Scientist: How does a small helical binder cover a patch of aromatic and aliphatic side chains while also satisfying the charged and polar groups around it? That is the problem at this site on a RES domain-containing protein from Pseudomonadota.

The target is: MRAFIQRLVGAHPLLSLQWGPGQRFRRARRLSDDDALPARVEEIAWRSGVATQGRANPAGFPVIYLADRRETAFREVGADDHRTVVAEFIIREGNDIRIVPIGELGQIQRRGRGWLSGDTSTMISGTLNACSLEEAQSLLITDMFLFECLTNAQNDYGISSEVAVSIFDKMPIVSAIAFPSRRQHGGINLAVRTQGFWDKWGVVSIQCGLATHLACGYYRFSERRDVVGITCSGGLRWDTQMHDDNSTIALAPPWAPREQPYPD

The starting minibinder is: SLEFFKELYDDLSDVKDEDFADAPDDDLDLKIIKRTLKALGKLIPALEDGDKERADEVIDDLADKVASGDYDDDDD

Folding the sequences together gives this model.
């Protein structure tokens, strides 16, 4: 199976998109009752050195999982009635990333538009319209197969992680794979390589609050504390005040570490 | 190309028979493989016949099944 996926991904062009600055992505961490507030950015981003297998990464291949919206991030971590930390990440000004969106072709074919923005659907349709007949049919079938392999894994991520790593290996310029959330209808997940992440991305905000599940992955988020600063080494400075309003403290400029041990 | 789909069918059939020989019937990866093989098994004859309308119907049916996320419940 894995060798077949590598060959399939290797033999076929993959659709890729360029994303620029301005869009925010979210990552949540549910806290246990006894957990202290995170003291360091690594407690919400990722810990260096060890990567366990996930849906879109094999063991030893580190990625960070981001969501399109807070609701998606909360649903993905099961934030129901827990204190939950949420961080917002942004592509920093002057940077672009390249992504592969898995499942967009099948969705556009069925619905006339994908899960991504409407401009993406127009560009994807234009790409398919420029293909030969056999290329268009091959792209449609391959996208649906890879989408099923990536998104439908439940207990064993051996096959789903192989889809992701095969894409990253074929296209070294691709830093992220976008795929629909299984837990939040209409939600988008992004698996981003940690290699070179801080060259492109920054932290815009970090909040902790009580995430009360209301309905269908919508949450009240109350008793909030904000990070008011991050030290050069990634130490979090939490505000002493709590609030219930729907605001965040934006870090300006977006925080990234100064040059780190991974120079890639 | 038609030859590509024949090669894909043969390779994926080998994966099913070699890697999933002992897999339980409810294995999700096996169900994905079987769905794709069933679609290719309809697509290849449609392409050999030059029947673009039937080829489109096969791909449309596959897309509907993929979007449902359900396996084998309404296998037609």
């Amino acid at each position: 199976m894995r060798a077949f996926i590598q060959r399939l991904v290797g033999a076929h062009p993959l659709l890729s998109l360029q994303w620029g600055p301005g869009q925010r992505f979210r990552r949540a961490r549910r806290l246990s009752d006894d957990d202290a507030l995170p003291a360091r950015v690594e407690e919400i981003a990722w810990r260096s050195g060890v990567a366990t297998q996930g849906r879109a990464n094999p063991a030893g291949f580190p990625v960070i999982y981001l969501a399109d919206r807070r609701e998606t991030a909360f649903r993905e971590v099961g934030a129901d009635d827990h204190r939950t930390v949420v961080a917002e990440f942004i592509i920093r000004e002057g940077n672009d990333i390249r992504i592969v969106p898995i499942g967009e072709l099948g969705q556009i074919q069925r619905r006339g538009r994908g899960w991504l923005s409407g401009d993406t659907s127009t560009m994807i349709s234009g790409t398919l319209n420029a293909c030969s007949l056999e290329e268009a049919q091959s792209l449609l079938i391959t996208d649906m197969f890879l989408f099923e392999c990536l998104t439908n894994a439940q207990n064993d991520y051996g096959i789903s992680s192989e889809v992701a790593v095969s894409i990253f290996d074929k296209m070294p310029i691709v830093s992220a794979i976008a795929f629909p959330s299984r837990r939040q209808h209409g939600g988008i997940n992004l698996a981003v390589r940690t290699q070179g992440f801080w060259d492109k991305w920054g932290v815009v905000s970090i909040q902790c609050g009580l995430a009360t599940h209301l309905a269908c992955g919508y949450y009240r988020f109350s008793e909030r504390r904000d990070v008011v600063g991050i030290t050069c080494s990634g130490g979090l400075r939490w505000d002493t005040q709590m609030h219930d309003d729907n605001s965040t403290i934006a870090l300006a400029p977006p925080w990234a570490p100064r040059e780190q041990p991974y120079p890639d | 190309s038609l030859e590509f789909f024949k090669e894909l069918y043969d390779d994926l059939s080998d994966v099913k028979d070699e890697d999933f020989a002992d897999a339980p019937d409810d294995d999700l990866d096996l169900k994905i493989i079987k769905r794709t093989l069933k679609a290719l098994g309809k697509l290849i004859p449609a392409l050999e016949d030059g029947d673009k309308e039937r080829a489109d119907e096969v791909i449309d049916d596959l897309a509907d099944k993929v979007a449902s996320g359900d396996y084998d419940d309404d296998d037609d």

Colleague: The structures and binding effects here are all model predictions, so experiments might show something different.

Scientist: What happens with binder Ser1, Ile32 and Asp64 all changed to Glu?

Colleague: That variant is predicted to bind far more weakly. In the starting design, our baseline, Ser1 only grazes the target, Ile32 in helix 2 rests against target Phe145, Glu148 and Cys149, and Asp64 pairs with target Arg110. The variant has no reliable placement, but a carboxylate at 32 would plausibly sacrifice hydrophobic contact and repel target Glu148.

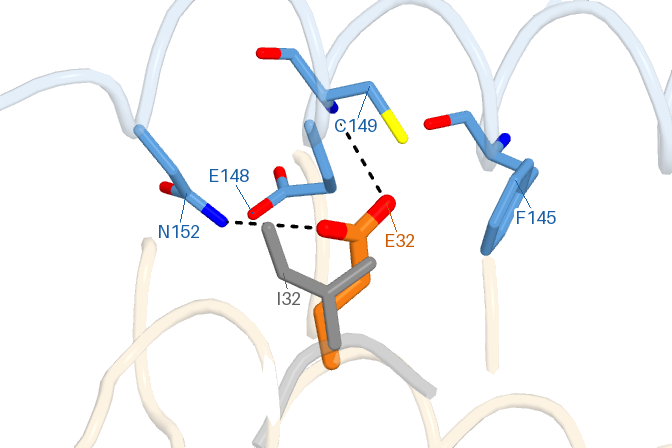
Binder Ile32 to Glu, with the old side chain gray, the new one orange, and target Phe145, Glu148, Cys149 and Asn152 blue. Here and below, any dashes link polar atoms that lie close in one sampled model; the text goes by what most predictions agree on, which may be fewer bonds.

Scientist: And binder Phe4 to Ala, Leu12 to Val and Ile32 to Val?

Colleague: A large predicted loss. In the baseline, binder Phe4 meets target His12 and Ser138, while Leu12, also in helix 1, lies against target Phe4 and Phe145. The new contacts are uncertain. Shrinking three hydrophobic side chains probably leaves gaps, though the blame can't be apportioned.

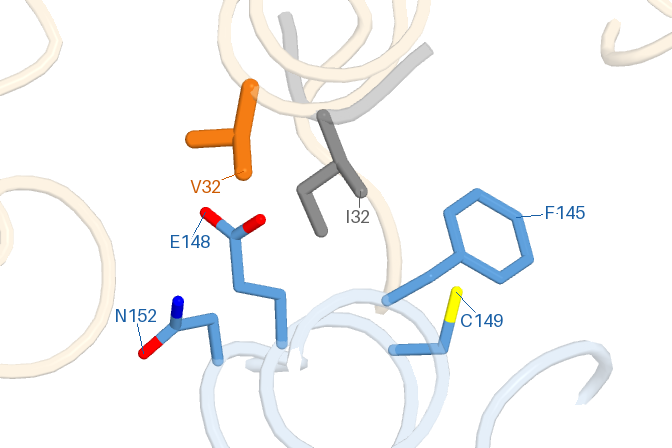
Binder Ile32 to Val, overlaid on the earlier pose, beside target Phe145, Glu148, Cys149 and Asn152.

Scientist: What about Phe20 to Tyr with Thr36 to Asn?

Colleague: This ranks better and becomes the baseline. Either ring at binder loop position 20 touches target Met1. Asn36 in helix 2 keeps threonine's contact with target Phe145 and adds a hydrogen bond to Glu148. An amide may suit this boundary between a ring and an acid, although neither change is tested alone.

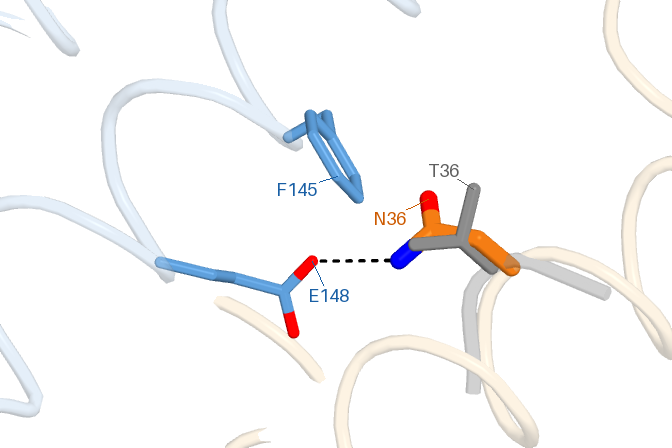
Binder Thr36 to Asn, with target Phe145 and Glu148.

Scientist: How do Asp19 to Glu and Leu62 to His fare?

Colleague: The pair is predicted to bind more tightly, and both carry forward. Glu19 preserves the hydrogen bond to the backbone of target Met1, and His62 in helix 3 sits on target Met144 as leucine does. Binder Ala63 gains contact with that methionine, while Tyr71 stops packing against target Asn152. These small shifts don't clearly explain the gain.

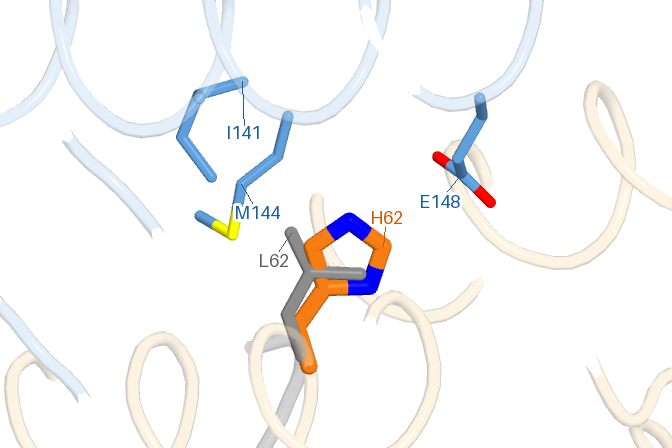
Binder Leu62 to His, near target Ile141, Met144 and Glu148.

Scientist: And Phe5 to Tyr with Asp64 to Glu?

Colleague: It is predicted to bind worse. Binder Phe5 lies against target Gln137, Ser138 and Ile141. Tyrosine hydrogen-bonds to the backbone of the first two but leaves Ile141. Glu64 retains the salt bridge to target Arg110 and adds packing there. Perhaps the new hydrogen bonds don't repay the cost of taking a hydroxyl out of water.

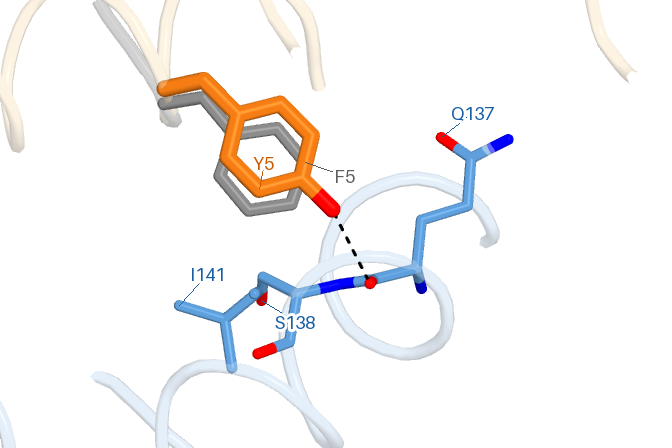
Binder Phe5 to Tyr, with target Gln137, Ser138 and Ile141.

Scientist: What of Tyr20 to Arg, Asp60 to Val and Tyr71 to Arg?

Colleague: Together they are predicted to be very damaging. Neither arginine settles on the target, so Tyr20's contact with target Met1 and Tyr71's hydrogen bonds to target Glu148 and Asn152 disappear. Valine cannot reproduce Asp60's hydrogen bond to target Gln109, and binder Glu19 loses its bond too. New packing of binder Arg35 against target Glu148 seems scant compensation.

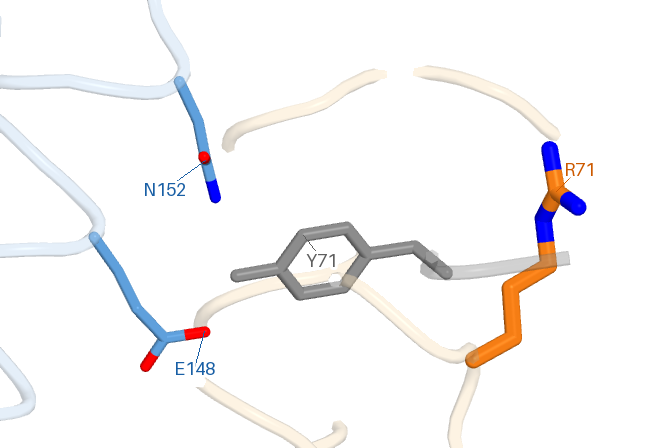
Binder Tyr71 to Arg, with target Glu148 and Asn152.

Scientist: How about Leu2 to His and His62 to Tyr?

Colleague: That ranks worse. Leu2 brushes target Glu134, whereas His2 has no lasting contact. Tyr62 reaches target Ile141 as well as Met144, and binder Tyr71 gains packing against target Glu148. However, binder Phe5 and Leu43 come off Ile141, and binder Phe4 leaves target Leu8. The larger ring may displace its neighbours.

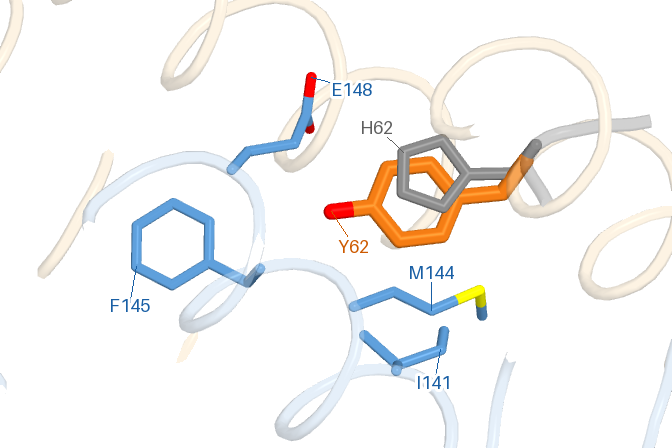
Binder His62 to Tyr, among target Ile141, Met144, Phe145 and Glu148.

Scientist: What do Phe5 to Ile and Ile32 to Arg do?

Colleague: They bring a large predicted loss. Ile5 keeps only target Ser138, and Arg32 touches target Glu148 and Cys149 but gives up Phe145. Binder Phe4, Tyr20 and Leu28 also lose contacts, though Glu19 gains some packing. Even beside an acid, position 32 seems to need hydrophobic bulk more than positive charge.

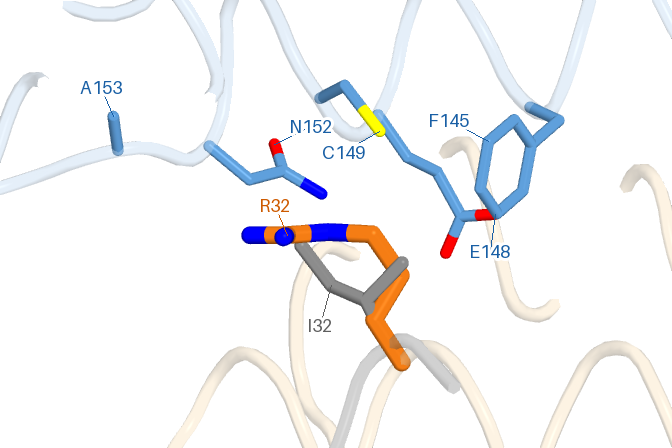
Binder Ile32 to Arg, with target Phe145, Glu148, Cys149, Asn152 and Ala153.

Scientist: And Asp29 to Tyr with Ala55 to Ser?

Colleague: This variant is predicted to bind better and is the new baseline. Asp29 in helix 2 hardly reaches target Ile159, while tyrosine lies against both Ile159 and Cys149 and hydrogen-bonds to the latter's backbone. In helix 3, Ser55 turns a glancing contact with target Gln137 into a hydrogen bond. The backbone of binder Leu2 also bonds to target Glu134. Both changes plausibly help by engaging underused surface.

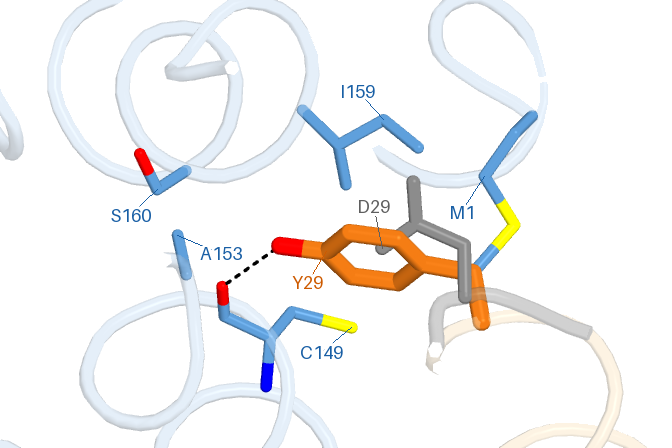
Binder Asp29 to Tyr, with target Met1, Cys149, Ala153, Ile159 and Ser160.

Scientist: What about Leu2 to Tyr and Lys52 to Arg?

Colleague: It ranks about the same, so the baseline stays. Arg52 rests on target Leu133 just as lysine does, presumably because both have an aliphatic stem. Tyr2 loses the backbone hydrogen bond to target Glu134, and binder Phe4 and Tyr71 shed some packing, with little net effect.

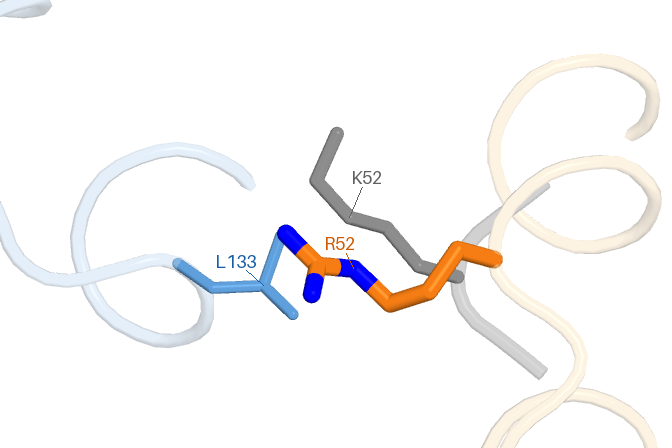
Binder Lys52 to Arg, beside target Leu133.

Scientist: And Leu12 to Gly with Leu28 to Arg?

Colleague: The variant is predicted to bind far worse. In the baseline, Leu12 spans target Phe4 and Phe145, and Leu28 meets target Asn152. No dependable arrangement emerges after the changes. Glycine removes the side chain and tends to destabilize helices, making it a likely cause, but Arg28 may contribute.

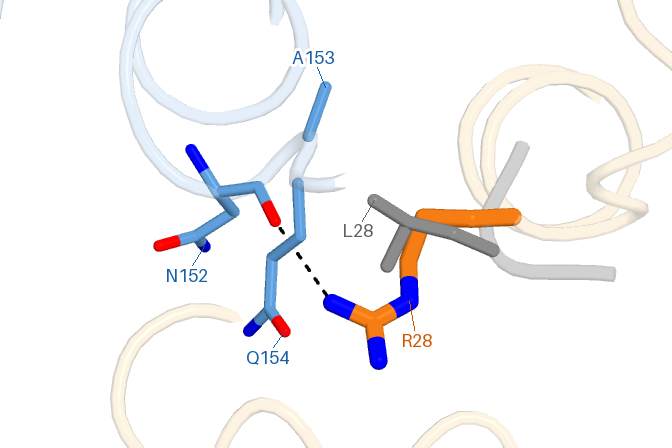
Binder Leu28 to Arg, with target Asn152, Ala153 and Gln154.

Scientist: How do Asp11 to Gln and Asp64 to Tyr compare?

Colleague: They are predicted to be tolerated, with no gain, and aren't kept. Gln11 touches target Phe4 as aspartate does. Tyr64 leans on target Arg110, which Asp64 only skims in this baseline, so an added contact need not improve the ranking.

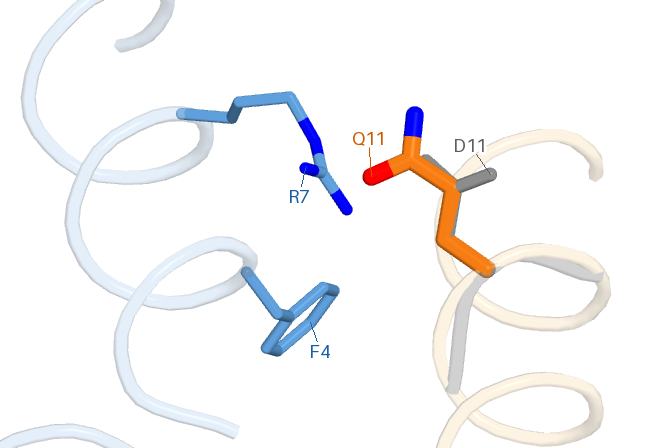
Binder Asp11 to Gln, with target Phe4 and Arg7.

Scientist: What happens with binder Phe5 to Leu, Leu8 to Phe and Asp56 to Asn?

Colleague: A predicted gain, and all three join the baseline. Binder Leu8 touches only target Phe4, whereas phenylalanine also reaches target Leu8, Thr142 and Phe145. Leu5 keeps just target Ser138, but binder Leu40 picks up target Ile141. Asn56 hydrogen-bonds to target Gln137, which aspartate scarcely reaches, and binder Ser1 and Phe4 add contacts. The ring at 8 may fill the hydrophobic patch better, with the smaller residue at 5 making room, though no variant separates these effects.

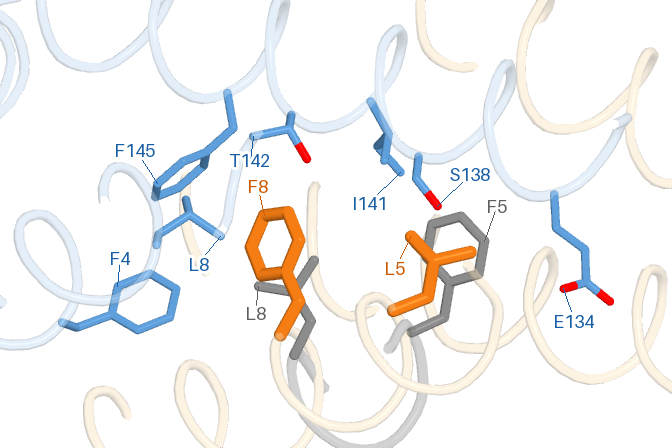
Binder Leu8 to Phe and Phe5 to Leu, with target Phe4, Leu8, Glu134, Ser138, Ile141, Thr142 and Phe145.

Scientist: And Asp11 to Leu with Leu40 to Met?

Colleague: Predicted binding is essentially unchanged, and the baseline stands. Leu11 keeps target Phe4 and trades a salt bridge with target Arg7 for packing against it. Binder Glu7 takes over the charge pairing, which may offset the loss. Met40 covers target Ile141, as leucine does.

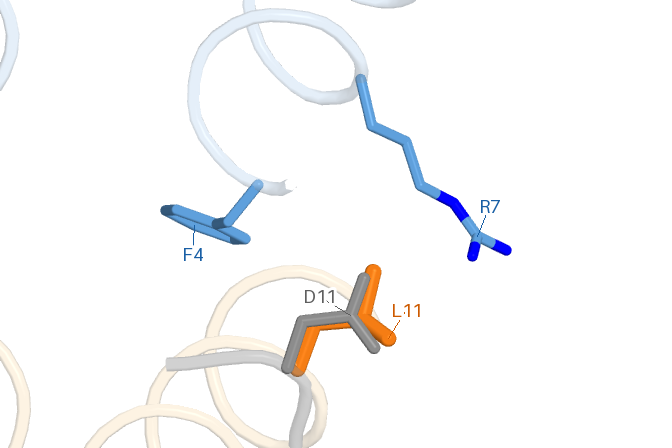
Binder Asp11 to Leu, with target Phe4 and Arg7.

Scientist: What about binder Phe4 to Tyr and Asp64 to Asn?

Colleague: This ranks roughly level with the baseline and isn't adopted. Tyr4 still meets target Leu8, Ala11 and Ser138, loses His12, and hydrogen-bonds to Thr142 instead of packing against it. Binder Phe8 and Tyr71 lose some packing, and Asn64 swaps the salt bridge with target Arg110 for a hydrogen bond. The exchanges appear to balance.

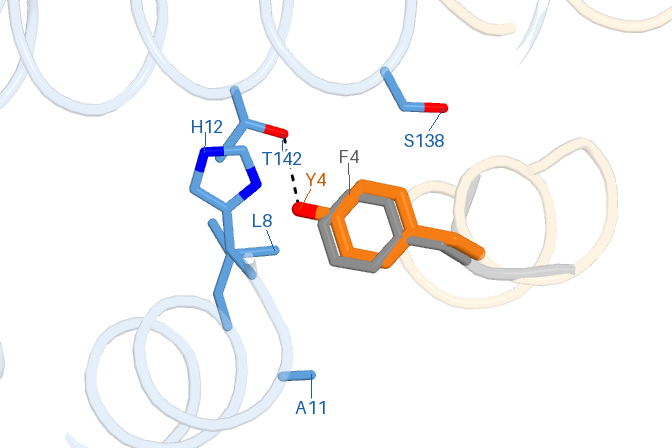
Binder Phe4 to Tyr, with target Leu8, Ala11, His12, Ser138 and Thr142.

Scientist: Which design comes out best overall?

Colleague: The one carrying Leu5, Phe8, Glu19, Tyr20, Tyr29, Asn36, Ser55, Asn56 and His62. It ranks far better than the start, and its interface is predicted with confidence.

Its sequence is: SLEFLKEFYDDLSDVKDEEYADAPDDDLYLKIIKRNLKALGKLIPALEDGDKERSNEVIDDHADKVASGDYDDDDD

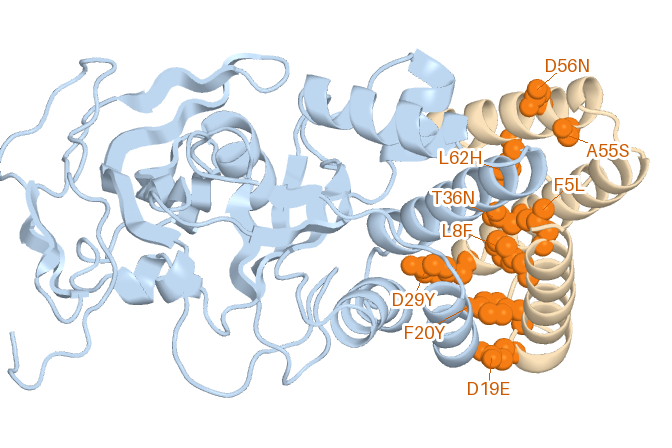
The final complex, with the target pale blue, the binder pale orange and side chains that differ from the start as orange spheres.

Scientist: So what does this target want from a binder?

Colleague: The predictions favor substantial hydrophobic side chains at the center: binder Phe8 and Leu12 over target Phe4 and Phe145, with Ile32 also against Phe145. Binder position 4 accepts either Phe or Tyr, while Leu40, Leu43, Ile59 and His62 cover target Ile141, with the histidine also on Met144.

Around that center they favor side chains that hydrogen-bond, often while packing: binder Tyr29 to the backbone of target Cys149, Asn36 and Tyr71 to target Glu148, Asn56 to target Gln137, and Asp60 to target Gln109. Binder positions 11, 52 and 64 are more permissive, although Glu64 appears only in variants that rank worse.

They disfavor charge at binder position 32, smaller residues at 12 and 32, tyrosine at 5 or 62, and arginine in place of the loop tyrosines at 20 and 71. Because the changes always come in groups, each of these preferences remains an inference.